Interviewer: The target is a DUF3168 domain-containing protein from an unclassified Paenibacillus, possibly just one domain of it: MANFEKALTQELKKVLPKVFPLIAPEGTPVPYIVYKSSYGDRDRVLEGYGQQREIDVTVHVVGGSYSDMKNYTNTMIDSLLLLEQSTMGTDLIPVQHVHYEQPEEHVDPITKENHCFTEFKIRI

The starting binder is a nanobody: EVQLVESGGGQVETGGSLRLSCQASGSTFRIFLMAWFRQRPGKEREFVATIIMLFGTATYGSSVKGRFTISRDNAKSTVYLQMNSLKPEDTAVYYCYASTKKTESWGQGTQVTVSS

Backbone model:
Amino acid sequence: MANFEKALTQELKKVLPKVFPLIAPEGTPVPYIVYKSSYGDRDRVLEGYGQQREIDVTVHVVGGSYSDMKNYTNTMIDSLLLLEQSTMGTDLIPVQHVHYEQPEEHVDPITKENHCFTEFKIRI
Amino acid sequence: EVQLVESGGGQVETGGSLRLSCQASGSTFRIFLMAWFRQRPGKEREFVATIIMLFGTATYGSSVKGRFTISRDNAKSTVYLQMNSLKPEDTAVYYCYASTKKTESWGQGTQVTVSS
């Protein structure tokens, strides 16, 4: 768990330097990334549960112009998809599969900031 | 279309507290954010607080920061506004707001009256 999130943060920082789990500190200037990850479902095997985990990750790109937000989101998706059949982070966590859902774009009606949520399933 | 139902309004003395609730229903899309706005007598509708439903990130208008707290219960599709240290200036109709990727919706409003 902690090792996965450390590696995920390292990968996401290749896209934007400000990356935070769960919530950004108050007053963080846009643009930035916030992510949320599950503990990971393990597969049932004949001798109990396997070591592989399927982790749900939501990546939230906040701010920038609409064009910048879209570029950051696309760059982030490309970066995470490249991990498939490879490794992530400096601890070289093996990654079997990376799947993503089409990003959801929103505009905050108060701040007028652009927001984009992308959901992934990452099997390690 | 999201349907929004506010509750919890009423009359309270200066310094008192109220808790507003807003329950959302009927959405085919994930609710991105819910918010409270208010319209004071003779004024335009103004922002009070927002919460991003998935992450719980809250933002407050300057006149209510420190006194009001927004929270959510995703299992009930409900947002709350805890209003403490109420002032006569907080007298207004309070409106719930919700945004999805396709739509935005408003509630009918609930009256809050703060007496001296």
């Amino acid at each position: 768990m902690a090792n996965f999130e450390k590696a995920l943060t390292q990968e996401l920082k290749k896209v934007l330097p400000k990356v935070f789990p769960l919530i950004a500190p108050e007053g963080t200037p846009v643009p930035y990334i916030v992510y949320k990850s599950s503990y990971g479902d393990r597969d049932r095997v004949l001798e109990g549960y396997g070591q592989q985990r399927e982790i749900d990750v939501t990546v939230h790109v906040v701010g920038g112009s609409y064009s910048d937000m879209k570029n950051y989101t696309n760059t982030m998706i490309d970066s995470l998809l490249l991990l498939e059949q490879s490794t992530m982070g400096t601890d070289l966590i093996p990654v079997q599969h990376v799947h993503y859902e089409q990003p959801e774009e929103h505009v905050d009606p108060i701040t007028k900031e652009n927001h984009c949520f992308t959901e992934f399933k990452i099997r390690i | 279309e999201v349907q929004l139902v506010e509750s919890g309004g009423g009359q309270v003395e200066t310094g008192g507290s109220l808790r507003l609730s807003c329950q959302a229903s009927g959405s085919t899309f994930r609710i991105f954010l819910m918010a409270w706005f208010r319209q004071r007598p003779g004024k335009e509708r103004e922002f009070v607080a927002t919460i991003i439903m998935l992450f719980g990130t809250a933002t407050y208008g300057s006149s209510v920061k420190g006194r009001f707290t927004i929270s959510r219960d995703n299992a009930k599709s409900t947002v709350y506004l805890q209003m403490n240290s109420l002032k006569p200036e907080d007298t207004a109709v309070y409106y719930c707001y919700a945004s999805t990727k396709k739509t935005e919706s408003w509630g009918q409003g609930t009256q809050v009256t703060v007496s001296s």

With each chain numbered sequentially, not by an antibody scheme, where do they meet?

Designer: On target strands that include K36, T58, H60, H106, F117 and E119, and on loops carrying E26, P109 and I110. The binder's CDR1 and CDR2 face the strands, while framework F37 and F47 meet target I110. All structures and binding effects here are computed, and however believable, none is measured.

Interviewer: Each variant is compared with its parent, the best design so far. What does K101->R do in the binder's CDR3?

Designer: Predicted binding is about unchanged. Arginine rests against target E104 just as lysine does, keeping a long, positive side chain beside an acidic one. The parent stays.

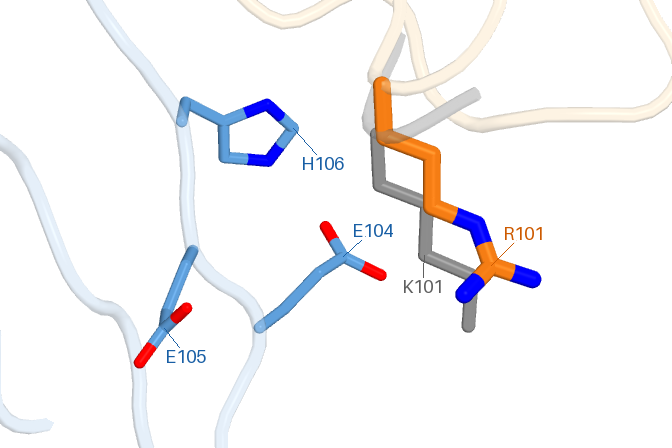
K101->R near target E104, E105 and H106, with the old side chain gray, the new one orange and target residues blue. These views use one predicted model apiece and draw its polar contacts as dashes; only those that persist from model to model count as bonds in the text.

Interviewer: And F55->G, in CDR2?

Designer: That is expected to be a weaker binder. The parent's F55 lies against target L22, V34, Y35, K36, T58, H60 and F117. Glycine has no side chain to fill that space, which probably explains why the variant has no reliable placement.

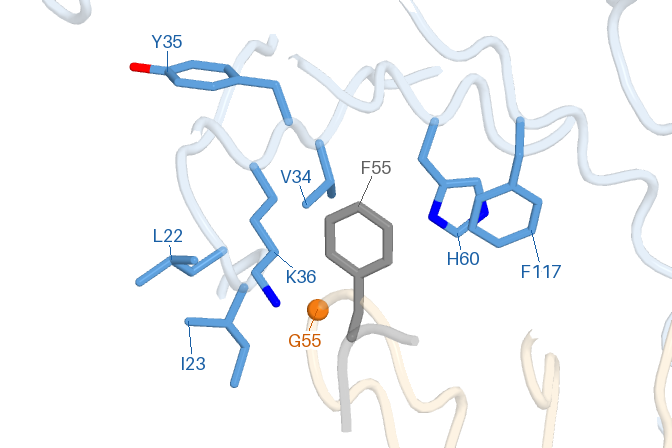
F55->G with target V34, Y35, K36, H60 and F117.

Interviewer: What about T57->Y, in the same loop?

Designer: Weaker binding is expected. Threonine only grazes target I23, and with tyrosine the complex cannot be modelled confidently. A large ring may not fit at this edge.

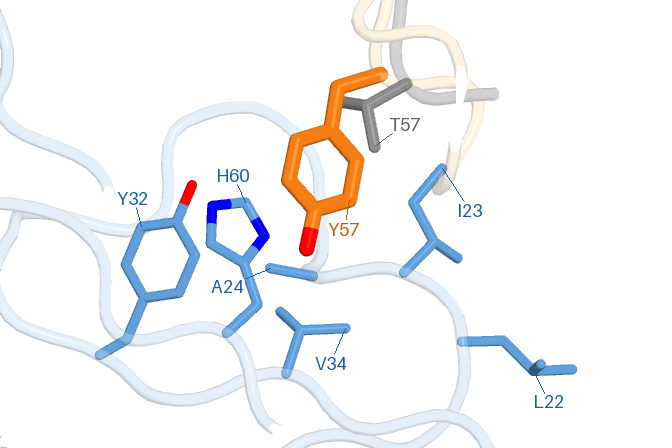
T57->Y near target L22, I23 and Y32.

Interviewer: Suppose L54->Q in CDR2 comes with Y97->F in CDR3.

Designer: The pair is expected to make a stronger binder, and it becomes the parent. Glutamine keeps the backbone hydrogen bond to target K36 and the packing on F117, gives up packing on T58, and hydrogen-bonds to E119. Binder F97 sits on target P109 as tyrosine did, while binder F55 loses touch with target L22. An amide suits these partly polar surroundings, but neither replacement can be credited alone.

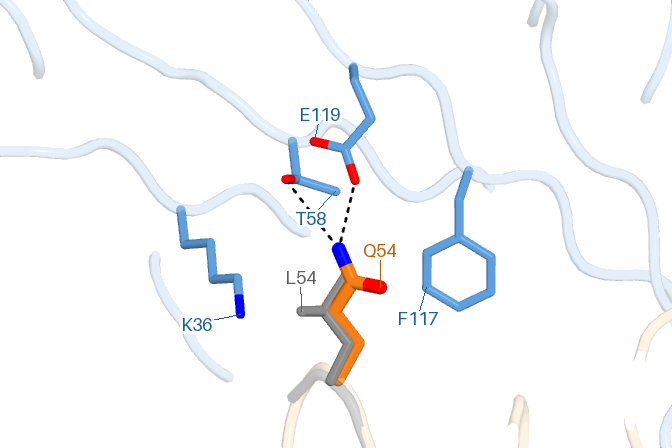
L54->Q with target K36, T58, F117 and E119.

Interviewer: What happens with Q54->L plus K101->R?

Designer: The variant is expected to bind about as well as the parent, which stays. Leucine loses the bond to target E119, arginine only brushes target E105 and H106, and binder R72 comes near the like-charged target K36. This hints that the E119 bond is dispensable, though the paired replacements blur the comparison.

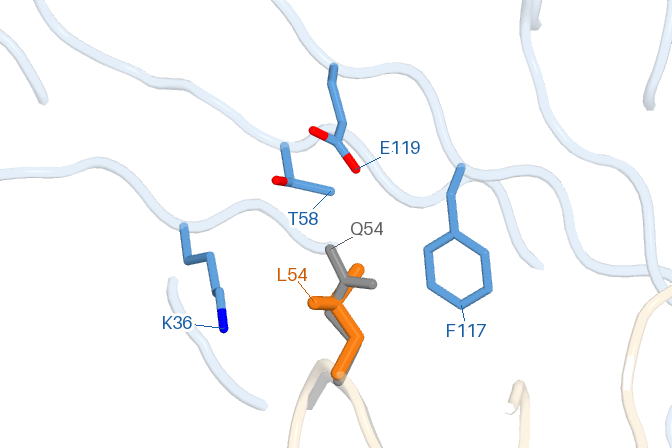
Q54->L with target K36, T58, F117 and E119.

Interviewer: How does F55->V fare?

Designer: It is expected to be a much weaker binder. Of the target patch that phenylalanine covers, from V34 across to F117, valine reaches only H60. Being hydrophobic is apparently insufficient without the ring's length and flat face.

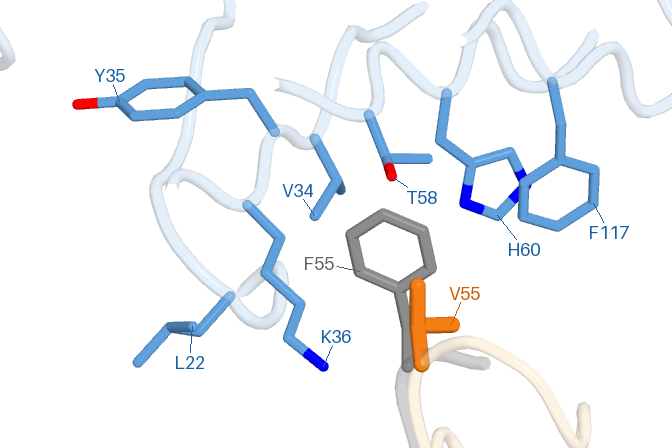
F55->V with target V34, K36, T58, H60 and F117.

Interviewer: And K102->R in CDR3?

Designer: No real change in binding is predicted. Neither side chain makes lasting contact with the target. Neighbouring binder K101 slips off target E104, apparently at little cost, and the parent is kept.

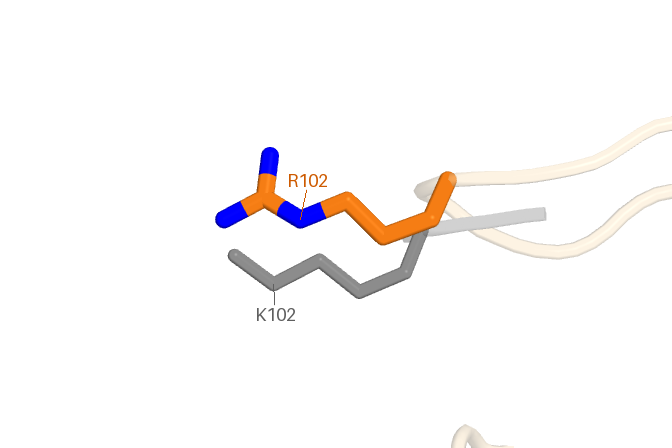
K102->R, with no target residue close enough to draw.

Interviewer: Take T57->L together with F97->L.

Designer: A far weaker binder is expected. The parent's light touch on target I23 and its ring against target P109 give way to a complex with no dependable pose. Aromatic rings pack well on proline, so losing F97 could matter, but so could extra bulk at binder position 57.

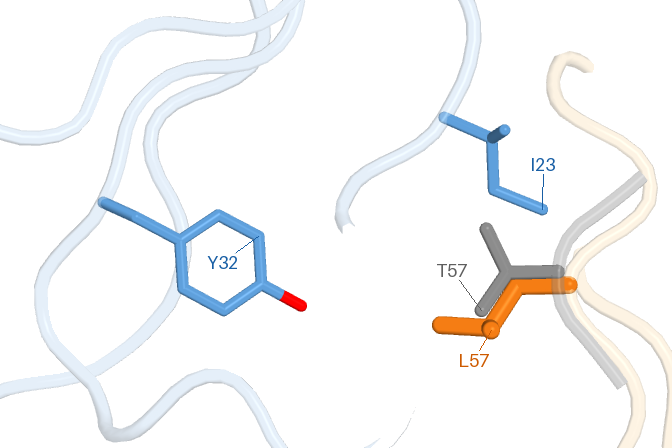
T57->L near target I23 and Y32.

Interviewer: What comes of T50->S, in CDR2?

Designer: This one is expected to be a stronger binder. Threonine packs against target I110, whereas serine hardly reaches it, and binder L33 now makes contact there. Removing a methyl group may let I110 settle against a more hydrophobic partner. S50 is carried forward.

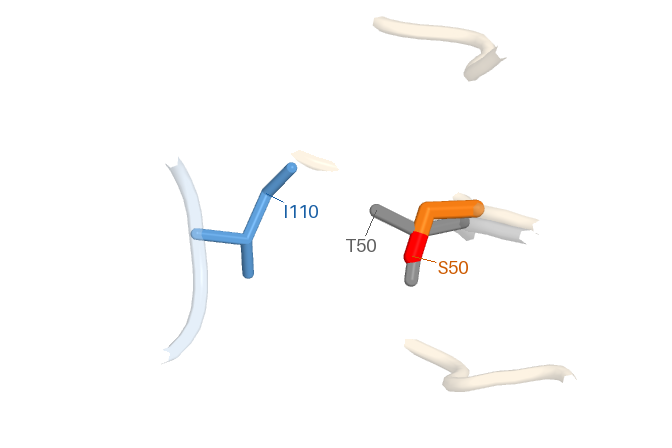
T50->S beside target I110.

Interviewer: In CDR1, what about F32->V?

Designer: The expectation is a much weaker binder. In the parent, F32 spans target H106, D108, H115 and F117, and with valine no convincing pose emerges. A short, branched side chain presumably cannot replace a ring nestled among other rings.

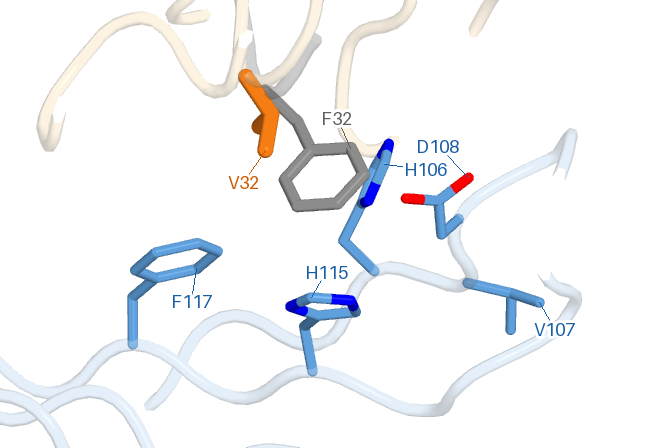
F32->V with target H106, D108, H115 and F117.

Interviewer: And K101->R on the parent that has S50?

Designer: Expected binding is essentially level, so lysine stays. Both side chains lie against target E104, and arginine's broader charged group finds nothing new.

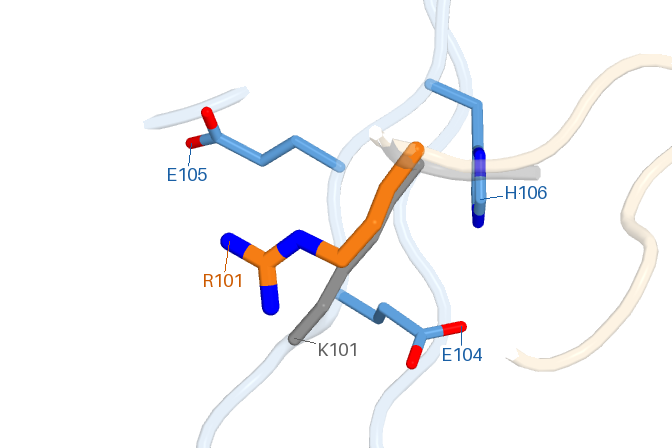
K101->R near target E104, E105 and H106.

Interviewer: How about Q54->W with K101->T?

Designer: Together they are expected to give a weaker binder. Tryptophan keeps the backbone bond to target K36 and the packing on F117, and adds contact with T58 and E119. Threonine touches target H106 instead of E104. Covering acidic E119 with a bulky ring could be costly, as could removing a positive charge near E104, and this variant cannot separate the two.

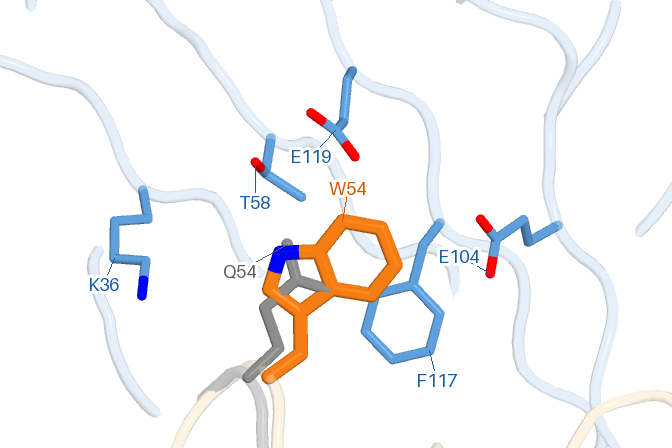
Q54->W with target K36, T58, F117 and E119.

Interviewer: What does F97->N do?

Designer: It makes for a much weaker binder in the prediction, with no trustworthy pose. Phenylalanine offers target P109 a flat, nonpolar face, which a small polar amide is unlikely to supply.

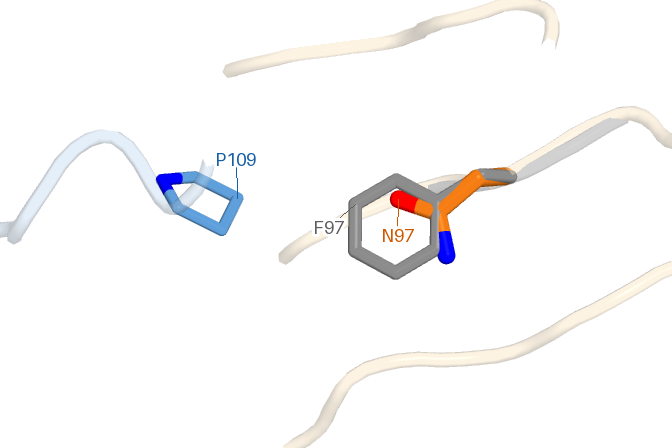
F97->N beside target P109, with the variant laid onto the parent's pose.

Interviewer: And F97->W?

Designer: This is also expected to be a far weaker binder. Tryptophan still packs on target P109, but binder L33 loses target I110. Perhaps the larger ring shifts that target loop, so size may matter as well as aromatic character.

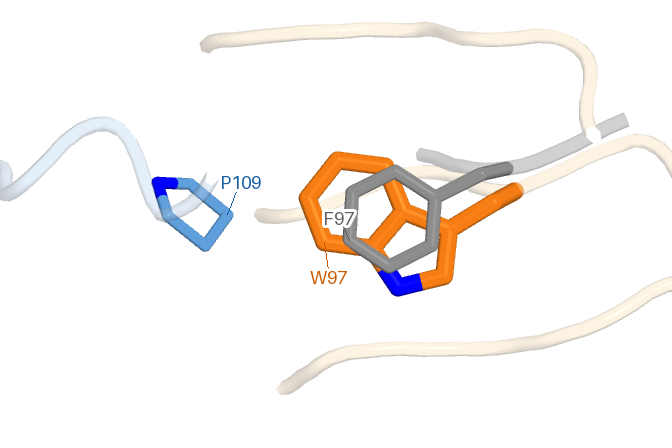
F97->W beside target P109.

Interviewer: What about the binder's own E104, in CDR3, with E104->P?

Designer: Predicted binding hardly moves. Glutamate just skims target P109, and proline has no stable contact, so there seems to be little to lose. The parent stands.

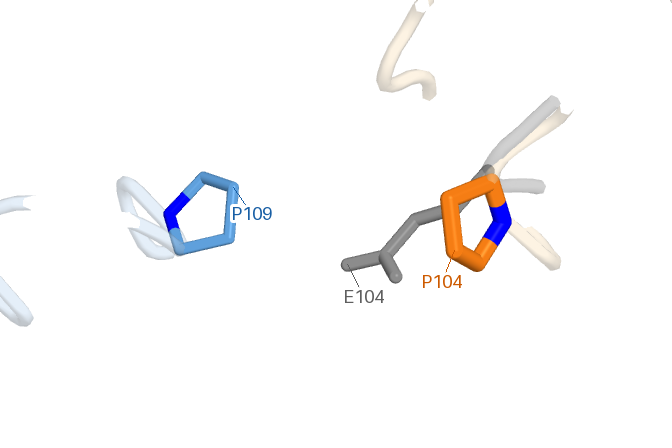
Binder E104->P near target P109.

Interviewer: How does F55->Y compare with the parent?

Designer: It is expected to be a much weaker binder. Tyrosine still packs on target V34, T58, H60 and F117 and hydrogen-bonds to the T58 backbone, but it loses Y35 and K36. The hydroxyl may push the ring out of a snug seat, at a cost the new bond does not repay.

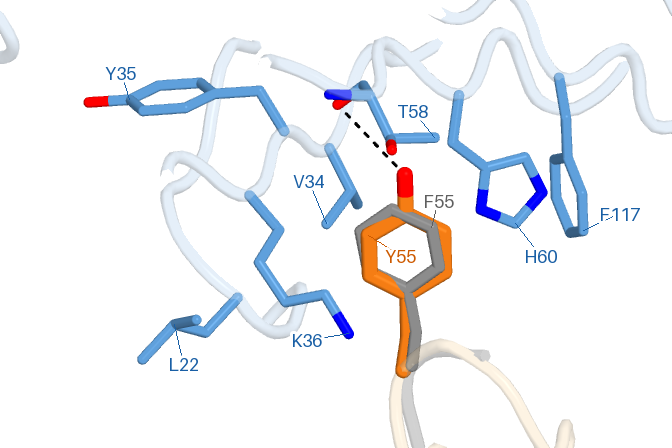
F55->Y with target V34, Y35, K36, T58, H60 and F117.

Interviewer: And S99->T, in CDR3?

Designer: A stronger binder is expected, and it becomes the parent. Serine has no consistent target contact, while threonine packs on target P109, as binder F97 does. The added methyl group plausibly fills a small gap beside the proline.

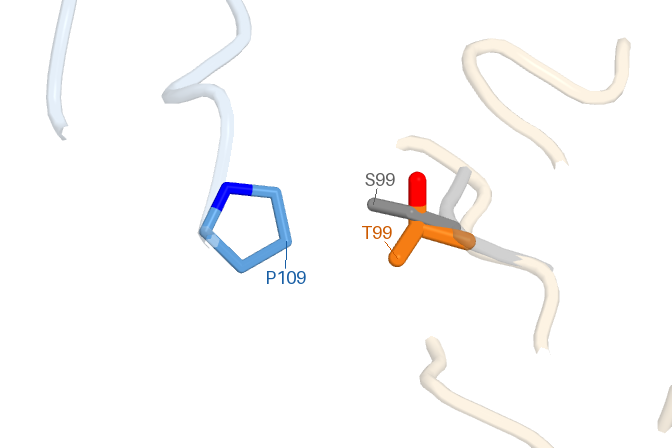
S99->T beside target P109.

Interviewer: What about L33->Y in CDR1, combined with Q54->L?

Designer: That variant is expected to be a far weaker binder. Tyrosine meets target D108 and P109 instead of I110, and binder F32 loses D108. Leucine at 54 keeps target F117 but drops the hydrogen bonds that this parent makes to K36 and T58. Since L54 was tolerated earlier, I suspect crowding by tyrosine, though it is never tested alone.

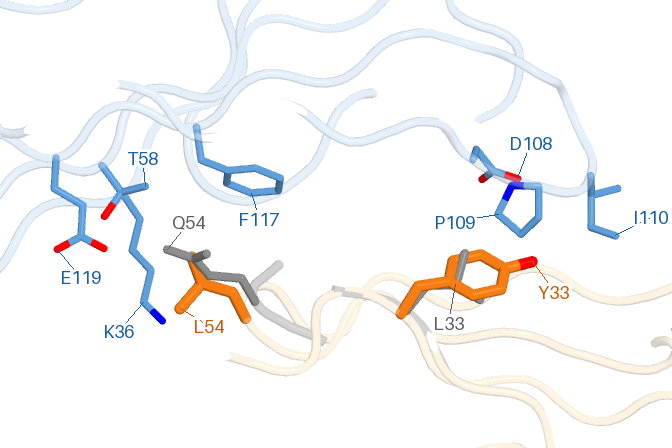
Q54->L and L33->Y with target K36, T58, D108, P109, I110 and F117.

Interviewer: Which design comes out best overall?

Designer: The one carrying T50->S, L54->Q, Y97->F and S99->T. It is expected to be a much stronger binder than the start, although its modelled interface is only moderately confident.

Its sequence is: EVQLVESGGGQVETGGSLRLSCQASGSTFRIFLMAWFRQRPGKEREFVASIIMQFGTATYGSSVKGRFTISRDNAKSTVYLQMNSLKPEDTAVYYCFATTKKTESWGQGTQVTVSS

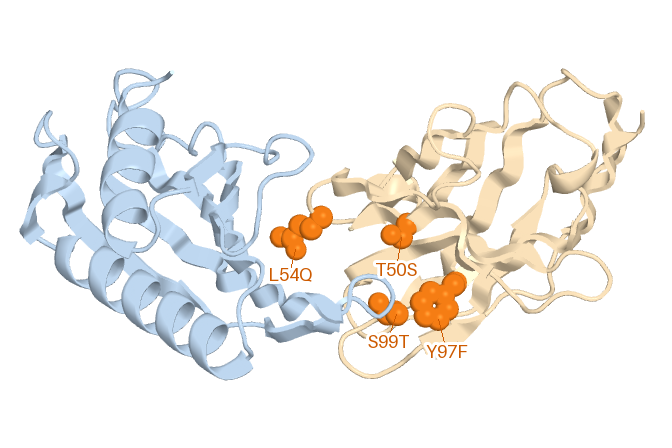
The final complex, with the target pale blue, the binder pale orange and side chains that differ from the start as orange spheres.

Interviewer: So what does this target want from a binder?

Designer: The predictions favor phenylalanine at binder positions 32 and 55 against the target's strands, and at 97 against P109. Around the target's P109 and I110 loop, they favor small adjustments: serine at 50, leaving L33 to join F37 and F47 on I110, and threonine at 99.

Glutamine suits binder position 54, though leucine can serve, and either lysine or arginine fits 101. Binder R30 forms salt bridges with target E104 and E119, and binder K65 with target E26, but neither is varied. The tested replacements at binder 102 and 104 make little difference.

The predictions argue against shrinking the rings at 32, 55 and 97, adding a hydroxyl at 55, or using tryptophan at 97. Extra bulk at 57 looks unfavorable too, as it does at 33 and 54, where the evidence comes only from paired replacements.